# Side-chain swaps in a minibinder against a DUF5615 protein

The target was a DUF5615 domain-containing protein from Cyanophyceae, possibly a single domain of it. Its binding site combined an exposed strand edge with a neighbouring, largely hydrophobic helical surface.

Target sequence: MKLLFDENLSPKLPNRLSDIFPNSLHARDVGMKAKIDPIVWDYAKDNDLIIVSKDADMHDLSLVFGNPPKVIWIRLGNCSTLQVENLLRQEFRAIELFYEDQTLSLLALS

Starting binder, 72 residues: RVHRISMEEIDKKVKKRMKREEKPGYYVLTLEIKGKTYELIFEDKEEFLKVFEAAYEVIKKAKRPVLEELLQ

Predicted structure:
Amino acid sequence: MKLLFDENLSPKLPNRLSDIFPNSLHARDVGMKAKIDPIVWDYAKDNDLIIVSKDADMHDLSLVFGNPPKVIWIRLGNCSTLQVENLLRQEFRAIELFYEDQTLSLLALS
Amino acid sequence: RVHRISMEEIDKKVKKRMKREEKPGYYVLTLEIKGKTYELIFEDKEEFLKVFEAAYEVIKKAKRPVLEELLQ
Repeated sequence: MKLLFDENLSPKLPNRLSDIFPNSLHARDVGMKAKIDPIVWDYAKDNDLIIVSKDADMHDLSLVFGNPPKVIWIRLGNCSTLQVENLLRQEFRAIELFYEDQTLSLLALS
Repeated sequence: RVHRISMEEIDKKVKKRMKREEKPGYYVLTLEIKGKTYELIFEDKEEFLKVFEAAYEVIKKAKRPVLEELLQ
């Protein structure tokens, strides 16, 4: 499973999580900065990336376009990079089941 | 807390979907509304983006209340 971290998350997350989410990317790594840019959405779809975001705007894209790509929505509010990392590690099994279920589009974690 | 959302379930209640395609020399916006499919073809990128963004906002506004109910 590969993740694409939105620009509002730390660009250190792909490397920090490379043991359980190898080959993950940050929006900076793919030269993408627009939140509503369909190019980011299509890139994640074409490369089998699960989008990870703290921003409610990203689940709006899932509402309109559906999956793929799937979206993980981090609902921690004001949080550190370490808290995001720990939540993703803690919920790894939930993320695996989410990835494997083709009917699911959005996983909200808090 | 973990919420698992199927957008297919939302689509059954709000039967509005859209897709976009970029072709050499033109753009296609596909709208599916209540089982009917409409293809809109544009040669001008700015006109395409204006109509695309308007359709996106309409569909988002129709679906967002259903999603918010599921997240409670």

The binder's first strand paired with target residues Ser105 to Ser110, while its helices and second strand covered target Leu63, Val64 and Phe65. All structures and binding effects were computed, not measured, and may be mistaken. Each variant carried several swaps in the binder and was compared with the incumbent, the best design up to that point.

## Variant 1

M7Q + K36E + Y56F was predicted to strengthen binding and became the incumbent. Binder Met7 had packed against target Ser62, Leu63, Ser105 and Leu106; Gln7 instead hydrogen-bonded to Ser105 and the Leu63 backbone and lay against Gly66. In the binder's second helix, Phe56 kept the tyrosine's contacts with target Leu61, Val64 and Phe65 and added Asp60. Binder position 36 stayed off the interface. The new hydrogen bonds or the less polar ring could have explained the gain.

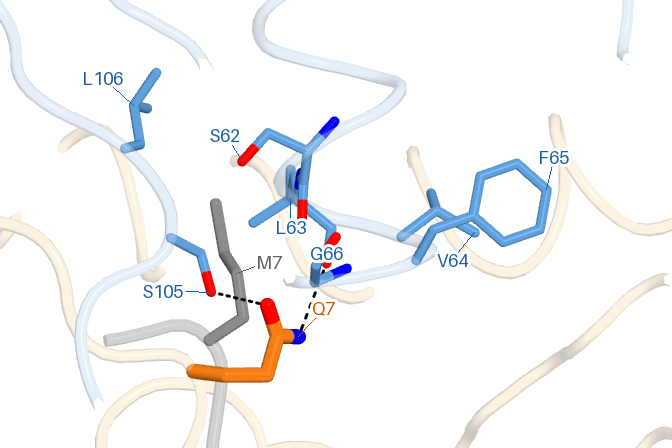
M7Q beside target Ser62, Leu63, Gly66 and Ser105, with the old side chain gray, the new one orange and target residues blue. Here and below, any dashes link polar atoms that lie close in one sampled model; some don't hold up in repeat predictions, and the text doesn't count them.

## Variant 2

I5F + I10L + F48Y ranked lower in predicted binding. Binder Phe5 retained the strand pairing and packing on target Leu106, Leu10 still met target Leu63, and Tyr48 made no stable contact. Binder Gln7 shifted its hydrogen bond from the backbone of target Leu63 to that of Asn67. These modest changes did not clearly explain the loss.

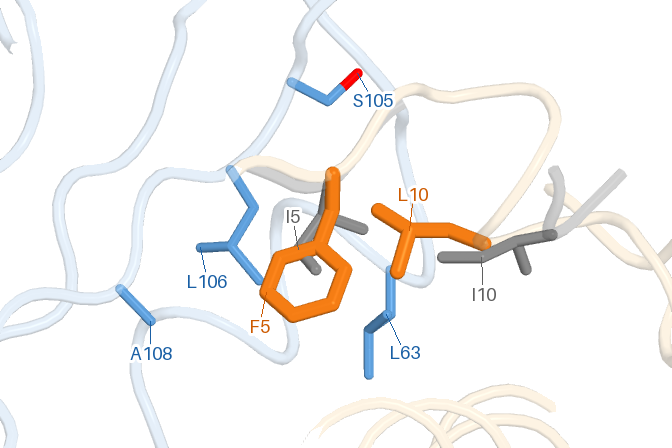
I5F and I10L with target Leu63, Ser105, Leu106 and Ala108.

## Variant 3

E53R + K63A + L71F gave a large predicted loss, and no reliable complex was obtained. Binder Lys63 had rested on target Leu63 and binder Leu71 on target Trp73, whereas Glu53 had lacked a stable partner. Alanine may have removed useful packing, or phenylalanine may have crowded the tryptophan.

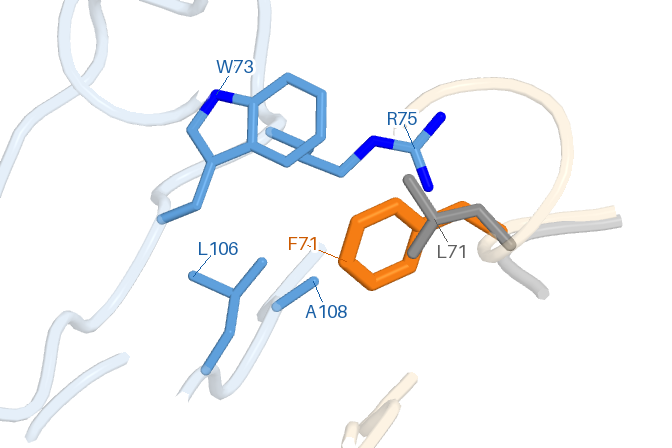
L71F with target Trp73, Arg75, Leu106 and Ala108.

## Variant 4

R1T + I5V + F48W was predicted to weaken binding. Binder Thr1 preserved the backbone bond to target Ser110, Val5 still paired with the target strand and touched Leu106, and Trp48 stayed clear of the target. Valine, a carbon shorter than isoleucine, perhaps covered Leu106 less fully, although no contact disappeared.

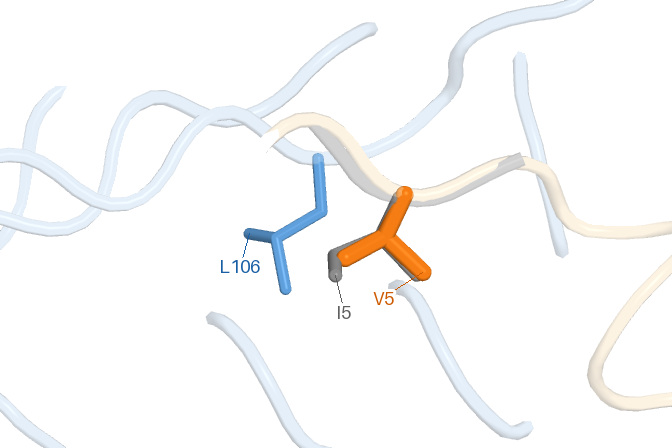
I5V beside target Leu106.

## Variant 5

R20H + K45W + F48L + L67I was predicted to be severely damaging, leaving the binder's placement uncertain. Binder Arg20 had formed a salt bridge with target Asp42, bonded to the Pro38 backbone and packed on Phe65, a span that histidine was probably too short to cover. Binder Leu67 had contacted target His59, Leu63 and Leu106, and isoleucine's different branching may have disturbed that fit. The other swaps replaced residues with no lasting target contact.

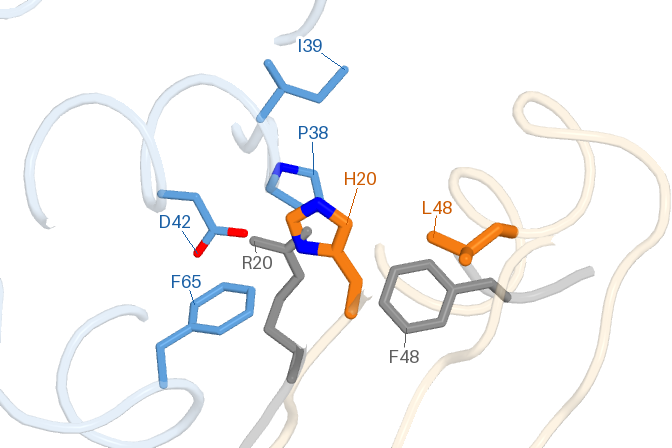
R20H and F48L with target Pro38, Ile39, Asp42 and Phe65.

## Variant 6

I5E + R20W + I59W ranked far lower, with no dependable predicted binding mode. The swaps put a charge where binder Ile5 had packed on target Leu106, removed the arginine that paired with target Asp42, and added bulk where binder Ile59 had met target Val64. Burying a carboxylate against leucine would be costly, but any of the swaps could have contributed.

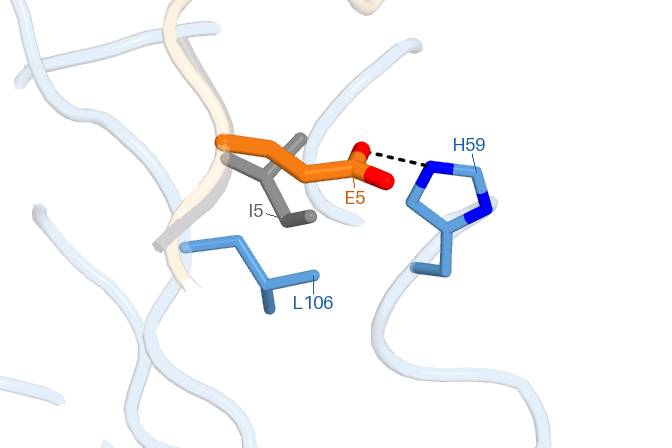
I5E with target His59 and Leu106.

## Variant 7

Q7E + K60L + K63E was predicted to weaken binding sharply and yielded no credible complex. Binder Gln7 had bonded to target Ser105 and the Leu63 backbone, and glutamate lacks its hydrogen-bond donor. Binder Lys60 and Lys63 had lain against target Asp60 and Leu63, respectively. Every swap made the binder more negative, which probably suited the area around Asp60 poorly.

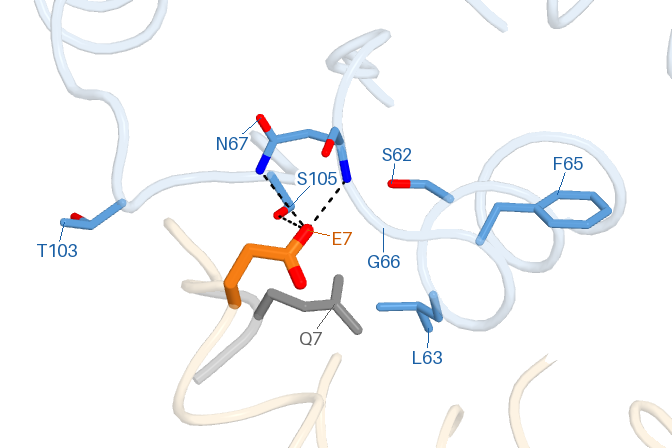
Q7E with target Ser62, Leu63, Gly66, Asn67 and Ser105.

## Variant 8

K13H + R20Y + F48Y produced a predicted gain and replaced the incumbent. Binder Tyr20 gave up the arginine's salt bridge but hydrogen-bonded to target Asp42, kept the bond to the Pro38 backbone, and packed against Pro38, Asp42 and Phe65. Binder Glu22 also settled on target Pro38, which Tyr48 only grazed; His13 made no stable contact. Tyrosine's combination of ring and hydroxyl plausibly suited this partly polar patch, although its effect was not isolated.

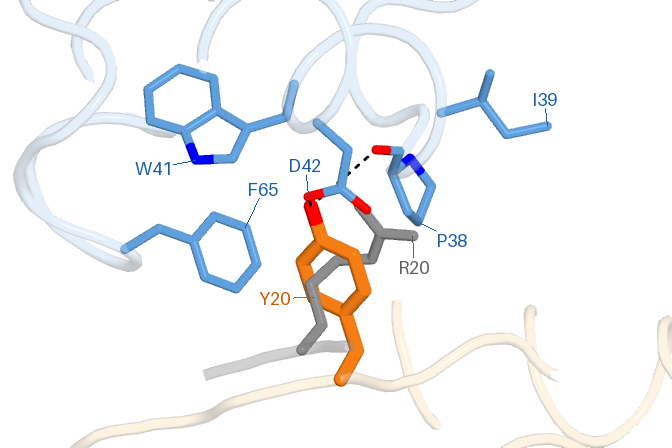
R20Y with target Pro38, Trp41, Asp42 and Phe65.

## Variant 9

For R1L + I5A + M18F, the predicted loss was large. The binder's backbone pairing survived at positions 1 and 5, and Phe18 met target Val64 and Phe65 as methionine had. However, binder Ala5 no longer packed on target Leu106, and binder Glu22 left Pro38. This suggested that strand pairing needed the support of side-chain packing.

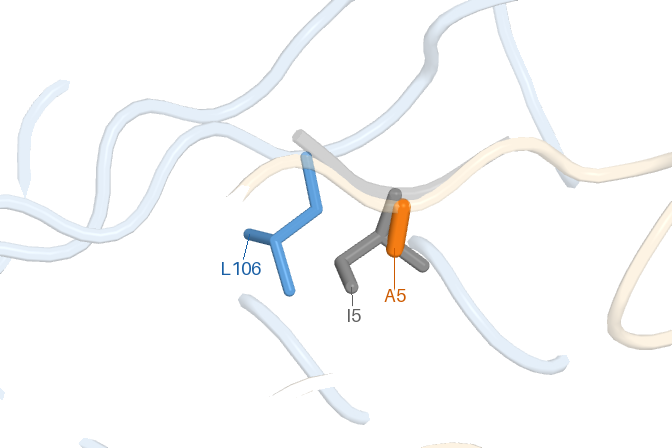
I5A beside target Leu106.

## Variant 10

Y20F + F52Y + K60R was predicted to be damaging. Binder Phe20 kept its packing and reached target Trp41, but lost the hydrogen bonds to Asp42 and Pro38. Binder Tyr52 retained target Pro38 and Phe65 while losing Ile36, Glu22 left Pro38, and Arg60 stayed against target Asp60. The result was consistent with a useful role for the hydroxyl of binder Tyr20.

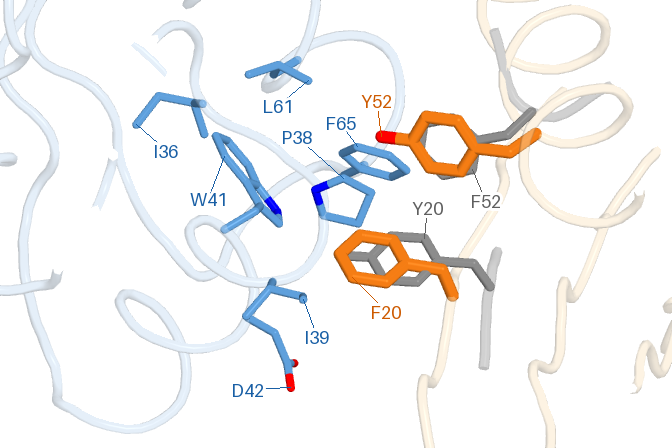
Y20F and F52Y with target Ile36, Pro38, Trp41, Asp42 and Phe65.

## Variant 11

H3G + F56M + L67W fell far below the incumbent in predicted binding and could not be placed with confidence. Binder His3 had paired with target Ala108, Phe56 had covered target Ile36, Asp60, Leu61, Val64 and Phe65, and Leu67 had bridged the target's helix and strand. Glycine may have loosened the binder strand, methionine lacked the broad ring, and tryptophan was possibly too large.

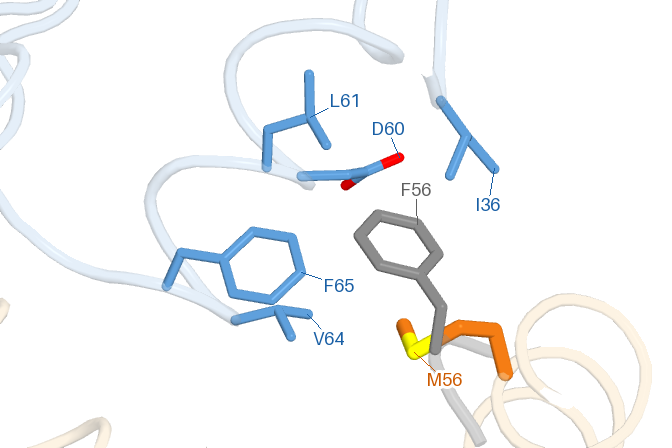
F56M, laid onto the earlier design's pose, with target Ile36, Asp60, Leu61, Val64 and Phe65.

## Variant 12

R4L + S6H + Q7M + K60L was predicted to weaken binding greatly. Binder Leu4 added target Phe98 and Leu107 to the existing Leu104 contact, and His6 gained hydrogen bonds to target Thr103. Against this, binder Met7 replaced the glutamine's bond to the target Leu63 backbone with packing, Leu60 removed a positive charge beside target Asp60, and Glu22 left Pro38. These losses may have outweighed the added contacts.

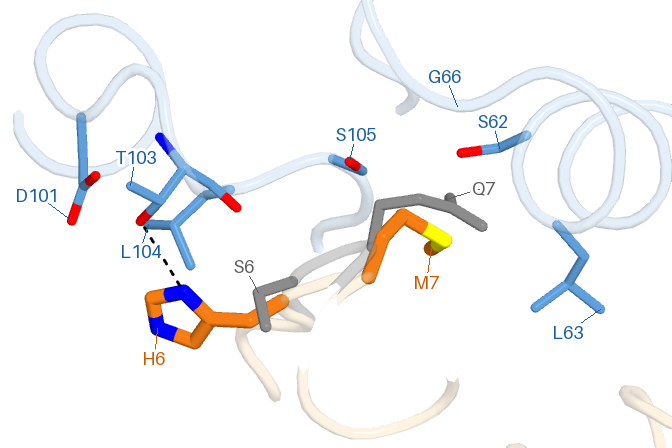
Q7M and S6H with target Ser62, Leu63, Thr103, Leu104 and Ser105.

## Variant 13

I5L + I10F + F56I incurred a large predicted loss. Binder Leu5 and Phe10 still touched target Leu106 and Leu63, respectively, but Ile56 lost target Ile36 and Asp60, and binder Leu67 lost Leu106. New packing formed around target Pro38 and Trp41. Hydrophobicity alone appeared insufficient, with side-chain shape probably mattering as well.

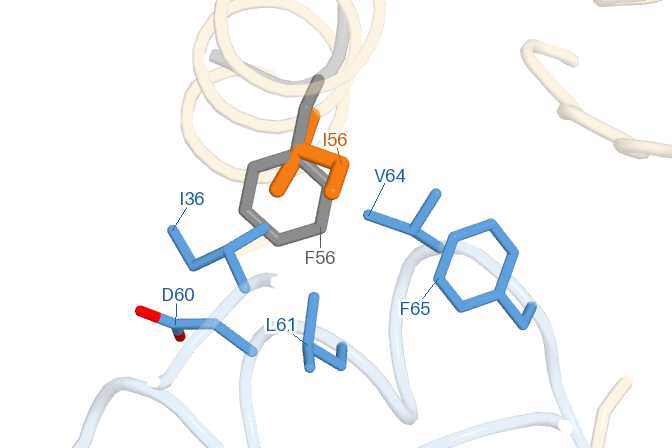
F56I with target Ile36, Asp60, Leu61, Val64 and Phe65.

## Variant 14

Q7S + E22I + E36N was predicted to be tolerated, ranking about level with the incumbent, which was retained. Binder Ser7 exchanged the glutamine's contacts with target Leu63 and Gly66 for a hydrogen bond to Ser105. Binder Ile22 only brushed target Pro38, and Asn36 remained off the interface. A small neutral hydrogen-bonding residue thus seemed adequate at binder position 7.

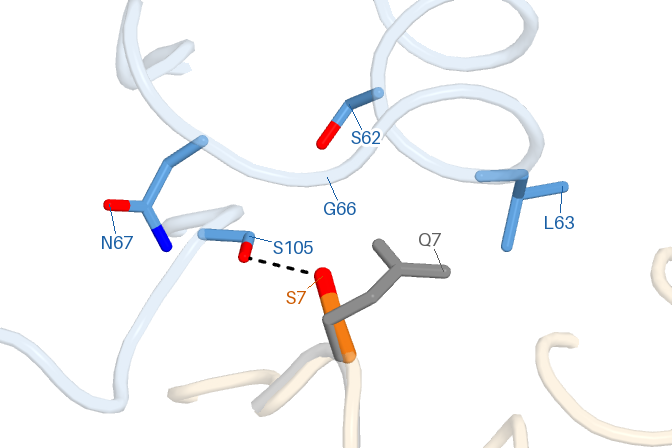
Q7S with target Leu63, Gly66 and Ser105.

## Variant 15

V2K + R4Y + I59W ranked much lower in predicted binding. Binder Lys2 formed a salt bridge with target Glu91 but abandoned the valine's packing on Leu107 and Leu109. Binder Tyr4 spread onto target Ala94, Phe98 and Leu107, and Trp59 onto Asp60 and Leu63. Meanwhile, binder Gln7 changed partners and Met18 lost target Phe65. The larger side chains may have displaced better-fitting contacts.

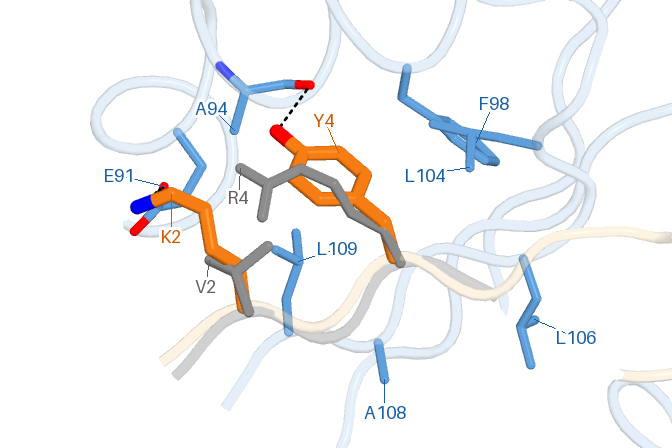
R4Y and V2K with target Glu91, Ala94, Phe98, Leu104 and Leu109.

## Variant 16

R1K + L49Y + E53M + K63R was predicted to be advantageous and became the incumbent. Binder Met53 packed on target Ile36, where glutamate had made no stable contact, and Tyr49 lightly touched target Pro38. Binder Lys1 and Arg63 preserved the backbone bonds to target Ser110 and Leu63. Elsewhere, binder Tyr20 reached target Trp41, Glu22 left Pro38, and Gln7 moved its bonding from Leu63 to Ser62 and Ser105. Extended hydrophobic coverage was a plausible source of the gain.

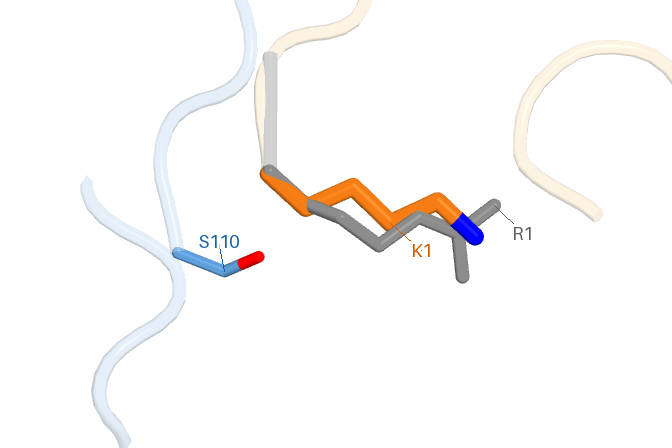
R1K beside target Ser110.

## Variant 17

S6Q + F56R + R64M was predicted to be strongly damaging. Binder Arg56 gained a salt bridge with target Asp37 but lost the ring's contacts with Ile36, Asp60 and Phe65. Binder Met64 traded the salt bridge with target Asp60 for packing on His59 and Leu63, while Gln6 stayed on target Leu104. Charge and hydrophobicity had each apparently been moved to a less suitable place.

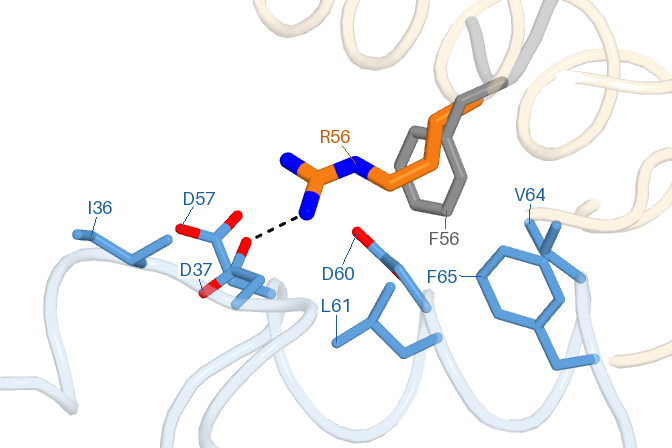
F56R with target Ile36, Asp37, Asp60, Leu61, Val64 and Phe65.

## Final design and target preferences

The best design was variant 16, which also carried the swaps of variants 1 and 8. It ranked far above the starting binder in predicted binding, and its interface was modelled with confidence.

Final sequence: KVHRISQEEIDKHVKKRMKYEEKPGYYVLTLEIKGETYELIFEDKEEYYKVFMAAFEVIKKARRPVLEELLQ

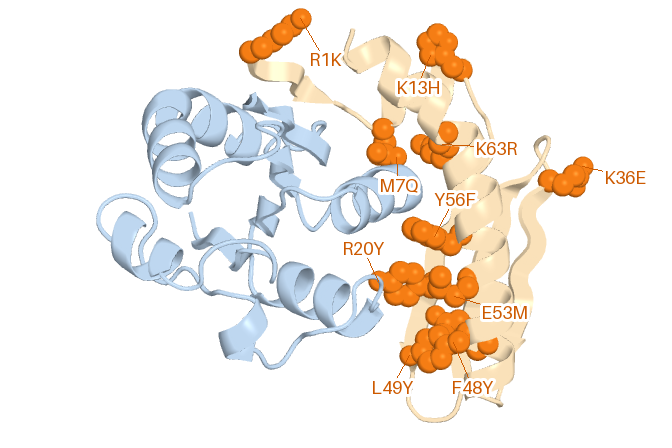
The final complex, with the target pale blue, the binder pale orange and side chains differing from the start as orange spheres.

Because swaps were always combined, preferences at single positions remained inferences. The predictions favored a binder strand paired with target Ser105 to Ser110, with Val2 against Leu107 and Leu109 and Ile5 against Leu106. Every variant replacing Ile5 ranked lower. Binder position 7 suited a neutral polar residue, glutamine or serine.

On the target's helical surface, the predictions favored hydrophobic binder residues of matched shape: Phe56 over Leu61, Val64 and Phe65, Met53 on Ile36, and Leu67 between Leu63 and Leu106, supported by Ile10, Met18, Phe52, Ile59 and Leu71. They also favored binder Tyr20 bonded to target Asp42, and basic residues at binder positions 60, 63 and 64 around target Asp60 and Leu63.

The predictions argued against charge at binder positions 2, 5 and 56, tryptophan at 59 or 67, and loss of positive charge near target Asp60. They also argued against adding contacts at the expense of those already well fitted.